The target was a lipoprotein from Methylococcales that contains a SmpA/OmlA domain, and the sequence used may cover only one domain of it. The site of interest spanned parts of its β-strands and neighbouring loops.

Target sequence: MLGLSGCSGGEADIGDLKSSIGMSKEEVEARFGKPQSSILEASIDHPGGYWVYKVKSGASCKLRFDLPPRVIGADC

The binder was an antibody Fv, which began as: VH: QVQLQQSGAELAKPGASVNLSCKASGYTFTNSFMHWVKQRPGQGLEWIGYIFPRKDYASYNQQFKDKATLTADKSSSTAYMQLSRLTYEDSSVYYCARILFNRSEDDEDEEVWGTGTTVTVSS VL: DVLMTQIPLSLPVSLGDQASISCRSSQNLQQGNDPSYIEWYLQKPGQSPKLLIYKVSNRASGVPDRFSGSGSGTDFTLKISRVEAEDLGVYYCFQLLKPPLTFGSGTKLEIK

A model of the two together, with the target as the first chain:
């Protein structure tokens, strides 16, 4: 049960998440709600870590962040 | 071989500033996070923050945001920490460390700590 | 902030004993099926910390197999199956999941 996103669809589809490139963490959270997981794991491909969202299909997508934190990719 | 060479001991008066350095070798400096850690005498470890040199991006423990400033010089593969407005509570050993979240079998993926720089604040 | 509480603070042992050190986080560090970002360090007197265990249970390169880590959620454990003299020092757990990154309070492993 998703109490904070109970009315507006806290679940996104894959296309919505892939269109988030360039969004800040605040913009992502405002648009898609809190992630299922927030991972600080940093590497050259996601120096700002990544967030995991479960999409409508039930798959998990990783939103990868740069530094300063902006989405640079979505892997589903 | 990954190495972190830290600058020598610092003796400073209250209210002063000091600059600590940490020279990295044996890995690609710009592709790795450099962390800084404080240890007061006989006490535990406190995380200060990190810098990601490729983006010149630093992130801080809020407790240190007005105390420490992290920078990096990519041309010399050296990370710096400035400690400002020193008090006796800043007397500590300060470590730089290459701390890794995602490890692989690559030779470059080696966690290393510097030997520490002792800062003594004394009037 | 995530508080990491270690128990015990001091652990006197005889050489050859099994030792067990507990680390409890003030917040759940489980991320679905992903491993928690928990590390264990040993700091010997006069030395910098040395990594022993990463991601709860993986031994770092060169670390003997007498060291093992386990746990999930809020409770994490480091075990040493047969303590040797080189194992004496202060052990720290460390969480790398939720900023600010935080170390445990430390456990001094010492001879009885």
């Amino acid at each position: 049960m998703l109490g904070l996103s109970g009315c507006s669809g806290g679940e996104a589809d894959i296309g919505d998440l892939k269109s988030s490139i360039g969004m800040s963490k605040e913009e992502v959270e405002a648009r898609f709600g809190k992630p299922q997981s927030s991972i600080l794991e940093a590497s050259i491909d996601h120096p700002g870590g990544y967030w995991v969202y479960k999409v409508k299909s039930g798959a998990s997508c990783k939103l990868r962040f740069d530094l300063p934190p902006r989405v640079i990719g979505a892997d589903c | 071989q990954v190495q972190l060479q830290q600058s020598g001991a610092e003796l400073a008066k209250p209210g002063a500033s000091v600059n600590l350095s940490c020279k990295a070798s044996g890995y690609t400096f710009t592709n790795s996070f450099m962390h800084w850690v404080k240890q007061r005498p006989g006490q535990g470890l406190e995380w200060i923050g990190y810098i990601f040199p490729r983006k010149d991006y630093a992130s801080y423990n809020q407790q240190f945001k007005d105390k420490a400033t992290l920078t990096a010089d990519k041309s010399s593969s050296t990370a710096y920490m400035q400690l400002s407005r020193l008090t006796y509570e800043d007397s500590s050993v300060y470590y730089c460390a290459r701390i890794l979240f995602n490890r692989s079998e690559d030779d470059e993926d080696e966690e290393v700590w510097g030997t520490g720089t002792t800062v003594t604040v004394s009037s | 902030d995530v508080l990491m509480t270690q128990i015990p603070l001091s652990l006197p042992v005889s050489l050859g004993d099994q030792a067990s050190i507990s680390c409890r986080s003030s917040q759940n560090l489980q991320q679905g099926n992903d491993p928690s970002y928990i590390e264990w360090y040993l700091q010997k007197p006069g030395q910098s910390p040395k990594l022993l265990i990463y991601k709860v249970s993986n031994r770092a390169s060169g670390v003997p197999d007498r060291f093992s880590g386990s746990g999930s959620g809020t409770d994490f454990t480091l075990k040493i199956s047969r303590v040797e003299a080189e194992d004496l020092g202060v052990y720290y757990c460390f969480q790398l999941l939720k900023p600010p990154l935080t170390f445990g309070s430390g456990t001094k492993l010492e001879i009885k």

The site comprised target S37, S38, I39, Y50 and V52 in strands, and L40, E41, A42, I44, P47 and D66 to P69 in loops. Target residues carry no prefix here, while H: and L: mark the binder's heavy and light chains, numbered sequentially rather than by an antibody scheme. All structures were modelled, so every effect on binding is a prediction, not a measurement.

Each trial altered the baseline, meaning the best design so far, and was compared with it. The first baseline was the starting Fv, which could not be placed on the target with confidence.

Trial 1 made the substitutions H:F52M/H:N102R, and the predicted grip on the target was looser than before. A flexible thioether replaced an aromatic ring in CDR-H2, and a long cation replaced a small amide in CDR-H3. Neither design had a reliable pose, so contacts could not explain the difference. The starting Fv remained the baseline.

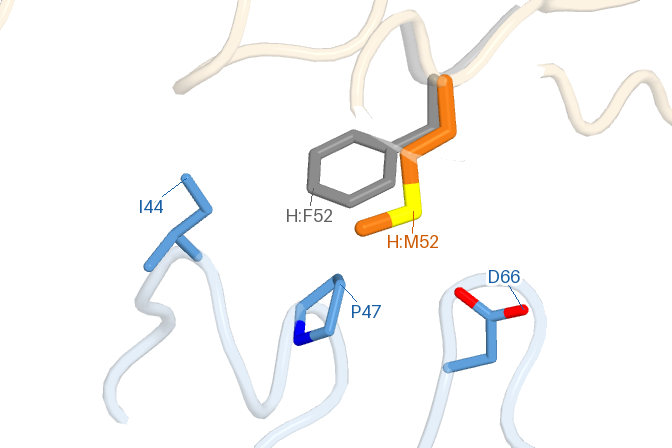
H:F52M near target I44, P47 and D66, with the old binder laid onto the new pose; in the close-ups, old side chains are gray, new ones orange and target residues blue. The close-ups each come from a single predicted structure, whose polar contacts are dashed; the text counts only contacts that most of the models share.

In trial 2, H:F101W/L:L97I was predicted to make the Fv a better binder. A credible pose emerged, in which H:W101 of CDR-H3 lay against target L40, E41 and A42, while L:I97 of CDR-L3 grazed L40. An indole offers more surface than a phenyl ring and plausibly covered this loop better, although the trial did not separate the substitutions. Both entered the baseline.

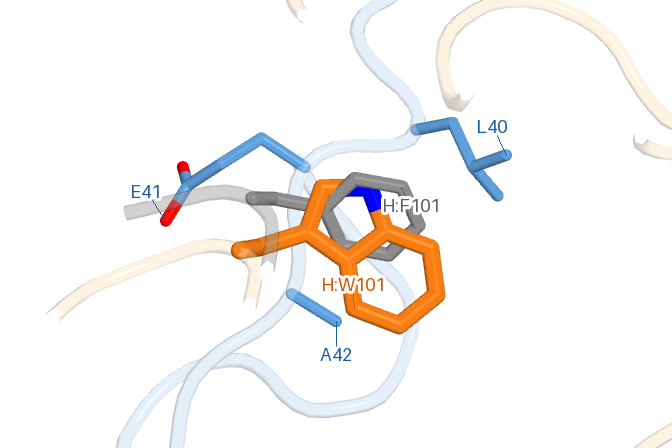
H:F101W beside target L40, E41 and A42.

Trial 3 tested H:R54Y, which was predicted to bind far worse than the baseline. The CDR-H2 arginine had rested against target I44, whereas the variant could not be placed reliably. Arginine can meet a hydrophobic residue with its flexible stem while keeping its charge in water, an arrangement that a rigid ring perhaps could not copy. Arginine stayed.

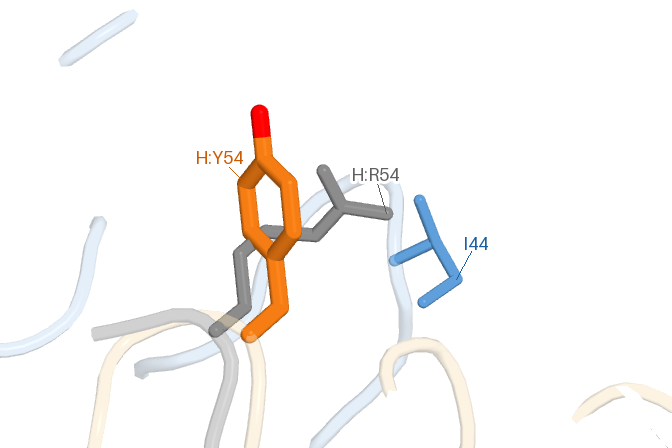
H:R54Y with target I44.

Trial 4 introduced H:Y50S, and computed affinity worsened. This CDR-H2 tyrosine had only brushed target L67, and serine made no lasting contact. Interactions also disappeared elsewhere: H:F33 with target P47, H:W101 with A42, and the hydrogen bond from L:D34 to target Y50. The ring, which was retained, therefore seemed to support the surrounding binding surface more than its own light contact suggested.

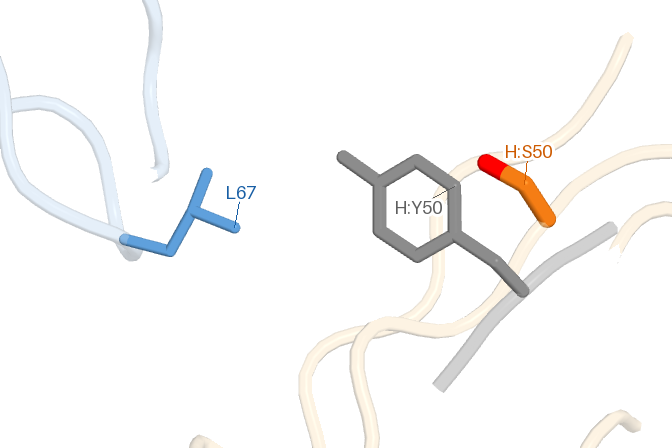
H:Y50S with target L67.

In trial 5, H:F33Y was a large predicted loss for binding. The CDR-H1 phenylalanine had nestled among target A42, P47 and L67, and with tyrosine the pose became uncertain. The only addition was a hydroxyl, which may have lacked either room or a hydrogen-bond partner among these nonpolar side chains. The baseline kept phenylalanine.

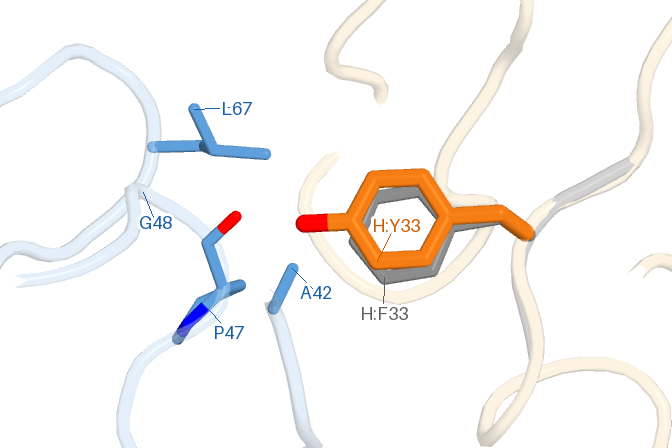
H:F33Y laid onto the earlier design's pose, with target A42, P47, G48 and L67.

The substitution in trial 6, H:R103Y, was predicted to be affinity-enhancing. Neither arginine nor tyrosine at this CDR-H3 position touched the target consistently, so the contacts did not explain the gain. An indirect effect on the shape or charge of the loop bearing H:W101 was one possibility. H:Y103 was carried forward.

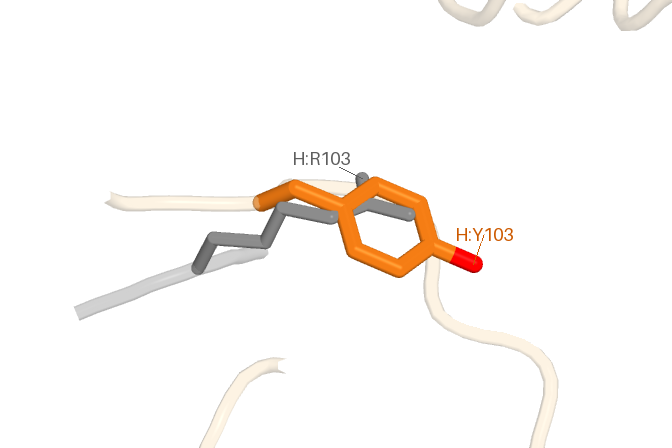
H:R103Y, with no target residue close enough to be drawn.

Trial 7 made L:P99W, and the modelled grip on the target tightened. Proline and tryptophan both packed against target L40 from CDR-L3, so the partner had not changed. The larger side chain might have covered the leucine better, or removing proline might have relieved a constraint on the backbone. L:W99 joined the baseline.

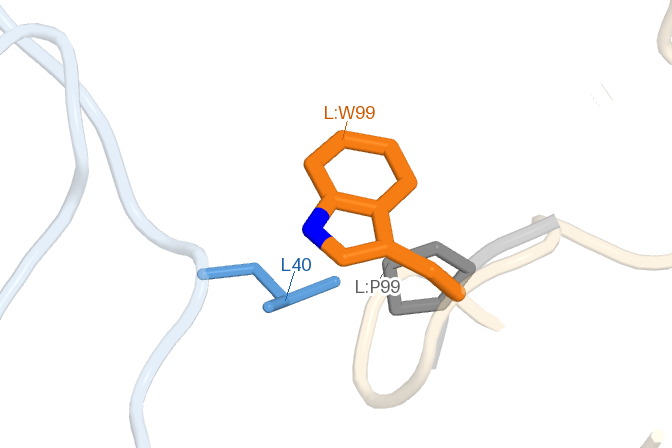
L:P99W beside target L40.

In trial 8, H:F52K was predicted to leave the Fv a much poorer binder. The CDR-H2 phenylalanine had lain against target P47 and L67, and the lysine variant had no dependable pose. Those nonpolar residues suit an aromatic face and probably offered nothing to repay the cost of taking a charged amine out of water. The substitution was discarded.

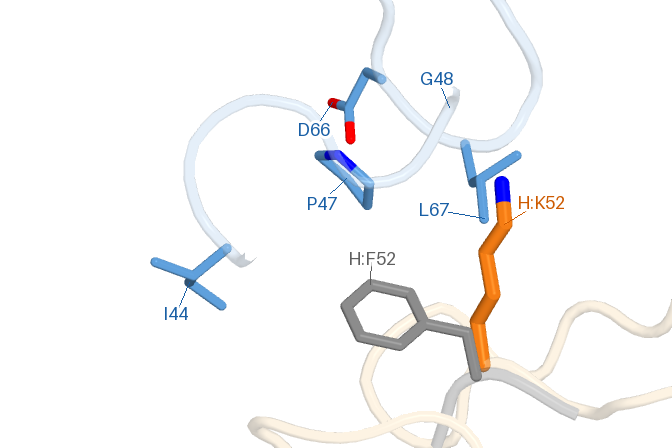
H:F52K laid onto the earlier design's pose, with target residues including I44, P47, D66 and L67.

Trial 9 tested L:W99D, which was expected to bind about as well as the baseline. Aspartate only skimmed target L40, where tryptophan had packed against it. That so different a residue served about equally well argued against a need for the indole. The gain in trial 7 more likely came from removing proline, which both variants had done. With no improvement, L:W99 stayed.

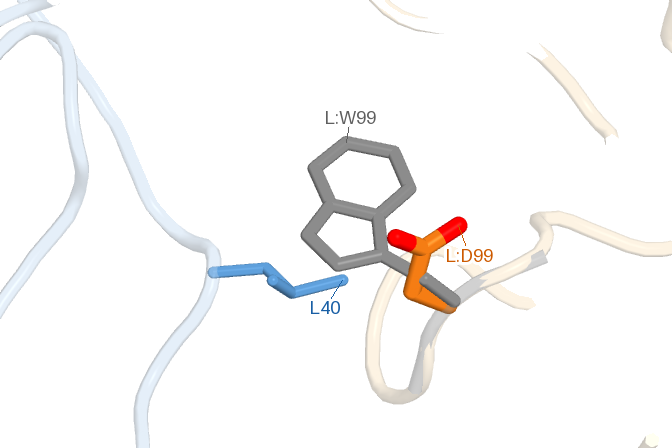
L:W99D beside target L40.

Trial 10 combined H:K55F/L:I97L, and predicted affinity fell sharply. In the baseline, H:K55 of CDR-H2 formed a salt bridge with target D66, and L:I97 lightly touched S38 and L40. The variant could not be positioned with confidence. Phenylalanine cannot pair with a carboxylate as lysine does, but the simultaneous return to leucine in CDR-L3 might also have contributed. Neither change was kept.

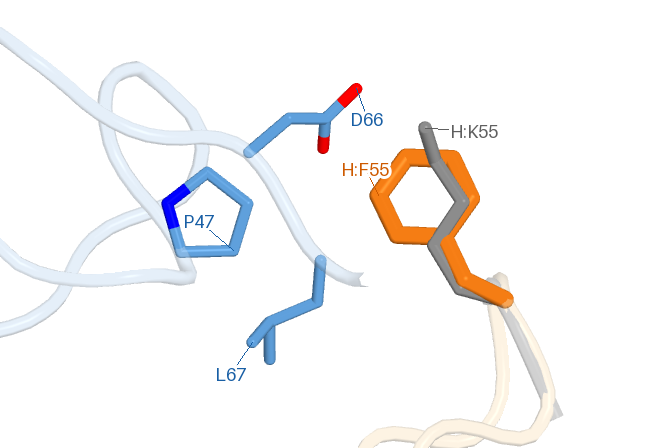
H:K55F laid onto the earlier design's pose, with target P47, D66 and L67.

In trial 11, L:G32S/L:I97L was a large loss for computed binding. L:G32 in CDR-L1 had grazed target S37, whereas serine found no steady partner. L:L97 exchanged the light touches of isoleucine for packing against target I39 and a backbone-to-backbone hydrogen bond with L40. Closer local contact thus did not ensure a better design. Serine may have disturbed a backbone shape that favored glycine, or leucine may have shifted CDR-L3, and the pair was dropped with the cause unresolved.

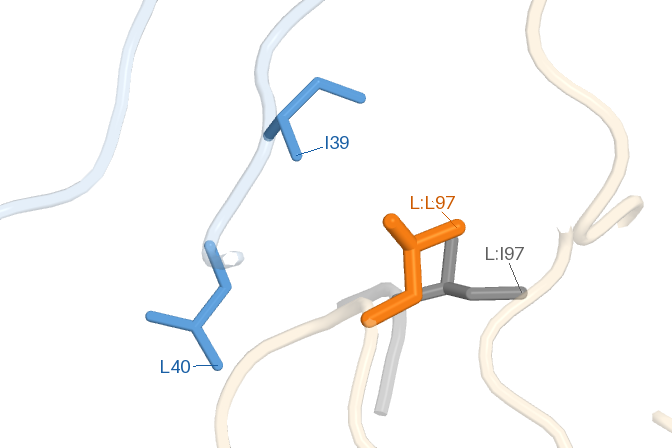
L:I97L with target I39 and L40.

The pair in trial 12, H:N102S/L:I97W, was predicted to be strongly affinity-reducing. H:N102 had hydrogen-bonded to target E41, and L:I97 had sat at the edge of S38 and L40. No trustworthy pose remained afterward. Serine may have been too short to reach the glutamate, or tryptophan too bulky for the space held by isoleucine. The baseline was unchanged.

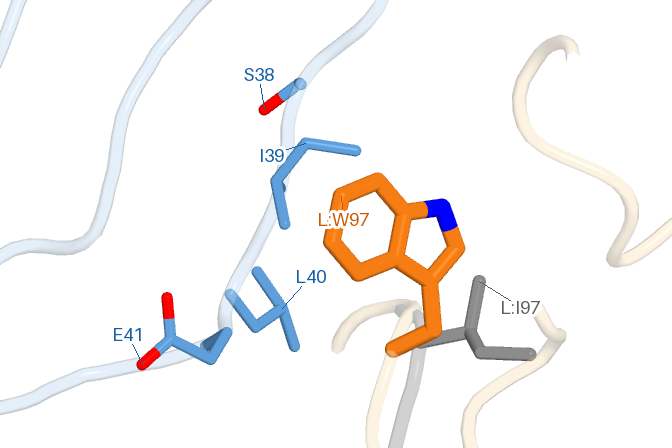
L:I97W laid onto the earlier design's pose, with target S38, I39, L40 and E41.

Trial 13 made H:N102K/L:Q31N, and the predicted hold on the target loosened. Lysine gave up the asparagine's hydrogen bond to target E41 and gained no stable contact in return. In CDR-L1, shortening glutamine by a methylene group moved its packing from target I39 to S37, a smaller and more polar partner. Either change could have been costly, and neither was adopted.

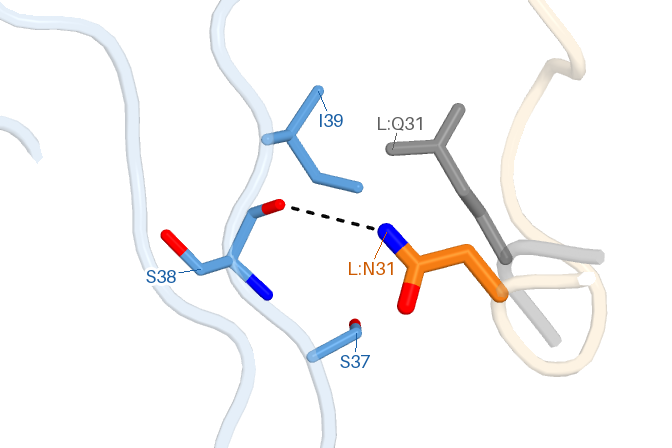
L:Q31N with target S37, S38 and I39.

In trial 14, H:N102K alone was predicted to make the Fv a poorer binder. The hydrogen bond to target E41 was again lost, as was that between L:D34 and target Y50. Lysine was therefore sufficient for a setback like that of trial 13. Despite its complementary charge, it formed no steady salt bridge with E41, suggesting that the amide's length and geometry mattered more. Asparagine was retained.

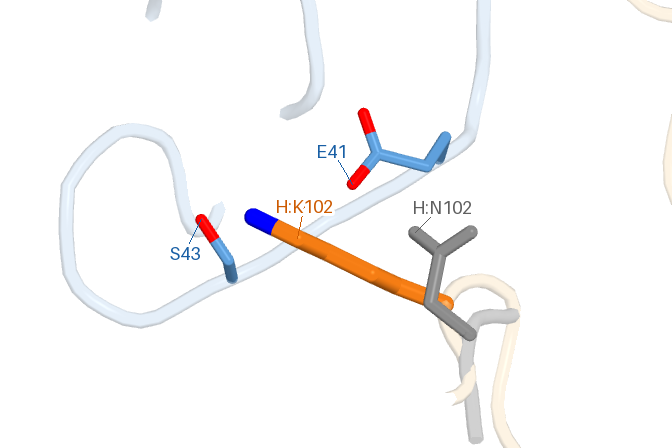
H:N102K with target E41 and S43.

Trial 15 tested L:Y37M, which was computed to bind far worse than the baseline. The CDR-L1 tyrosine had leaned on target E41, but methionine kept no regular contact. A flat, rigid ring can lie along the methylene groups of a glutamate, and the slimmer, more mobile methionine apparently could not supply that surface. Tyrosine stayed.

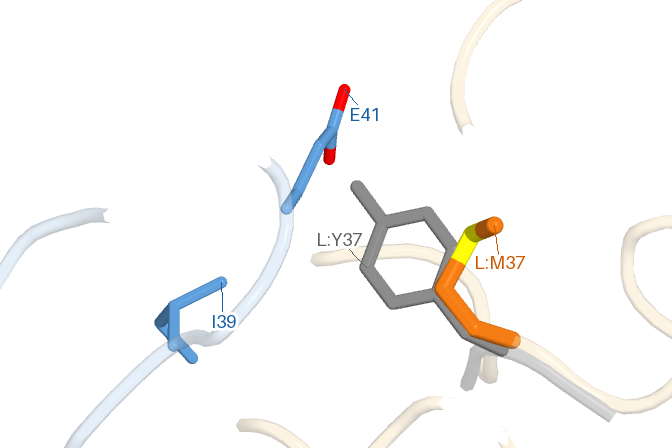
L:Y37M with target I39 and E41.

Trial 16 introduced H:Y57W/L:L101F, and modelled affinity worsened greatly. H:Y57 in CDR-H2 had covered target L67 and P68, while L:L101 in CDR-L3 just reached L40. The variant's placement was uncertain. Both substitutions added bulk, so crowding was a reasonable inference, though it could not be assigned to either position. Both were discarded.

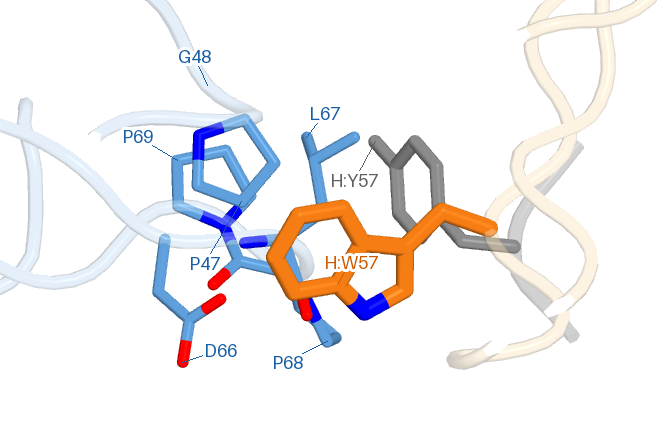
H:Y57W laid onto the earlier design's pose, with target residues including P47, L67, P68 and P69.

In trial 17, H:W101D was a severe predicted loss for binding. Tryptophan had spanned target L40, E41 and A42, and with aspartate there was no convincing pose. The substitution removed a broad packing surface and would have put a negative charge near E41, both plausible penalties. The same exchange had been tolerated at L:W99, showing how much a residue's value depended on its position. H:W101 remained.

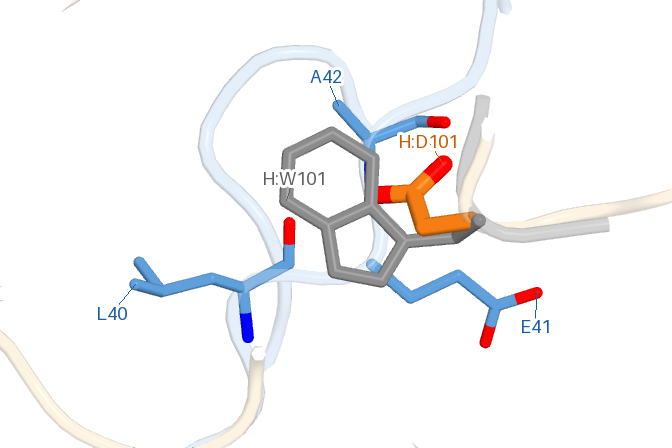
H:W101D with target L40, E41 and A42.

The pair in trial 18, H:K55F/L:G32S, was predicted to be strongly affinity-reducing. It replaced the lysine that paired with target D66 and the glycine that brushed S37, and the variant could not be placed reliably. H:K55F, L:G32S and L:I97L had now fared badly in every pairwise combination. This suggested that more than one was harmful, but none had been tested alone. The baseline stood.

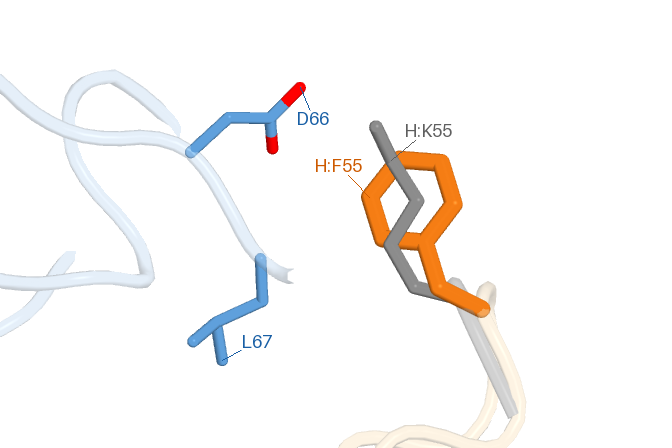
H:K55F laid onto the earlier design's pose, with target D66 and L67.

The best design overall was the baseline established in trial 7, carrying H:F101W/H:R103Y/L:L97I/L:P99W. It was predicted to bind far better than the starting Fv, and its interface was modelled with moderate confidence.

Final sequence: VH: QVQLQQSGAELAKPGASVNLSCKASGYTFTNSFMHWVKQRPGQGLEWIGYIFPRKDYASYNQQFKDKATLTADKSSSTAYMQLSRLTYEDSSVYYCARILWNYSEDDEDEEVWGTGTTVTVSS VL: DVLMTQIPLSLPVSLGDQASISCRSSQNLQQGNDPSYIEWYLQKPGQSPKLLIYKVSNRASGVPDRFSGSGSGTDFTLKISRVEAEDLGVYYCFQLIKWPLTFGSGTKLEIK

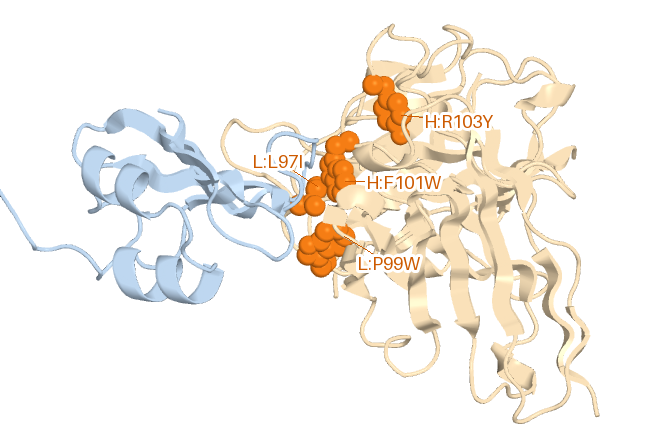
The whole final complex, with the target pale blue, the binder pale orange and the side chains that differ from the start as orange spheres.

Taken together, the predictions favored aromatic side chains laid over the target's loops. H:W101 covered L40 to A42, and L:Y37 lay against E41. Around L67, H:F33 also reached A42, H:F52 reached P47, and H:Y57 reached P68, with H:Y50 apparently in support. Polar side chains supplied further packing, H:N31 and H:R54 against I44, and L:Q31 and L:D34 against I39. The favored design also matched the target's polar groups, with H:K55 paired to D66, H:N102 hydrogen-bonded to E41, and L:D34 hydrogen-bonded to target Y50. For less evident reasons, tyrosine was preferred to arginine at H:103, and tryptophan or aspartate to proline at L:99. Isoleucine was the best-supported choice at L:97, though only on evidence from paired substitutions.

The predictions disfavored putting a charge in place of the rings at H:52 and H:101, adding a hydroxyl at H:33, and giving up the rings at H:50 and L:37. They likewise disfavored tyrosine at H:54 and lysine at H:102, even with a target glutamate nearby. Less certainly, because the changes came in pairs, they argued against removing H:K55 or L:G32 and against adding bulk at H:57, L:97 or L:101.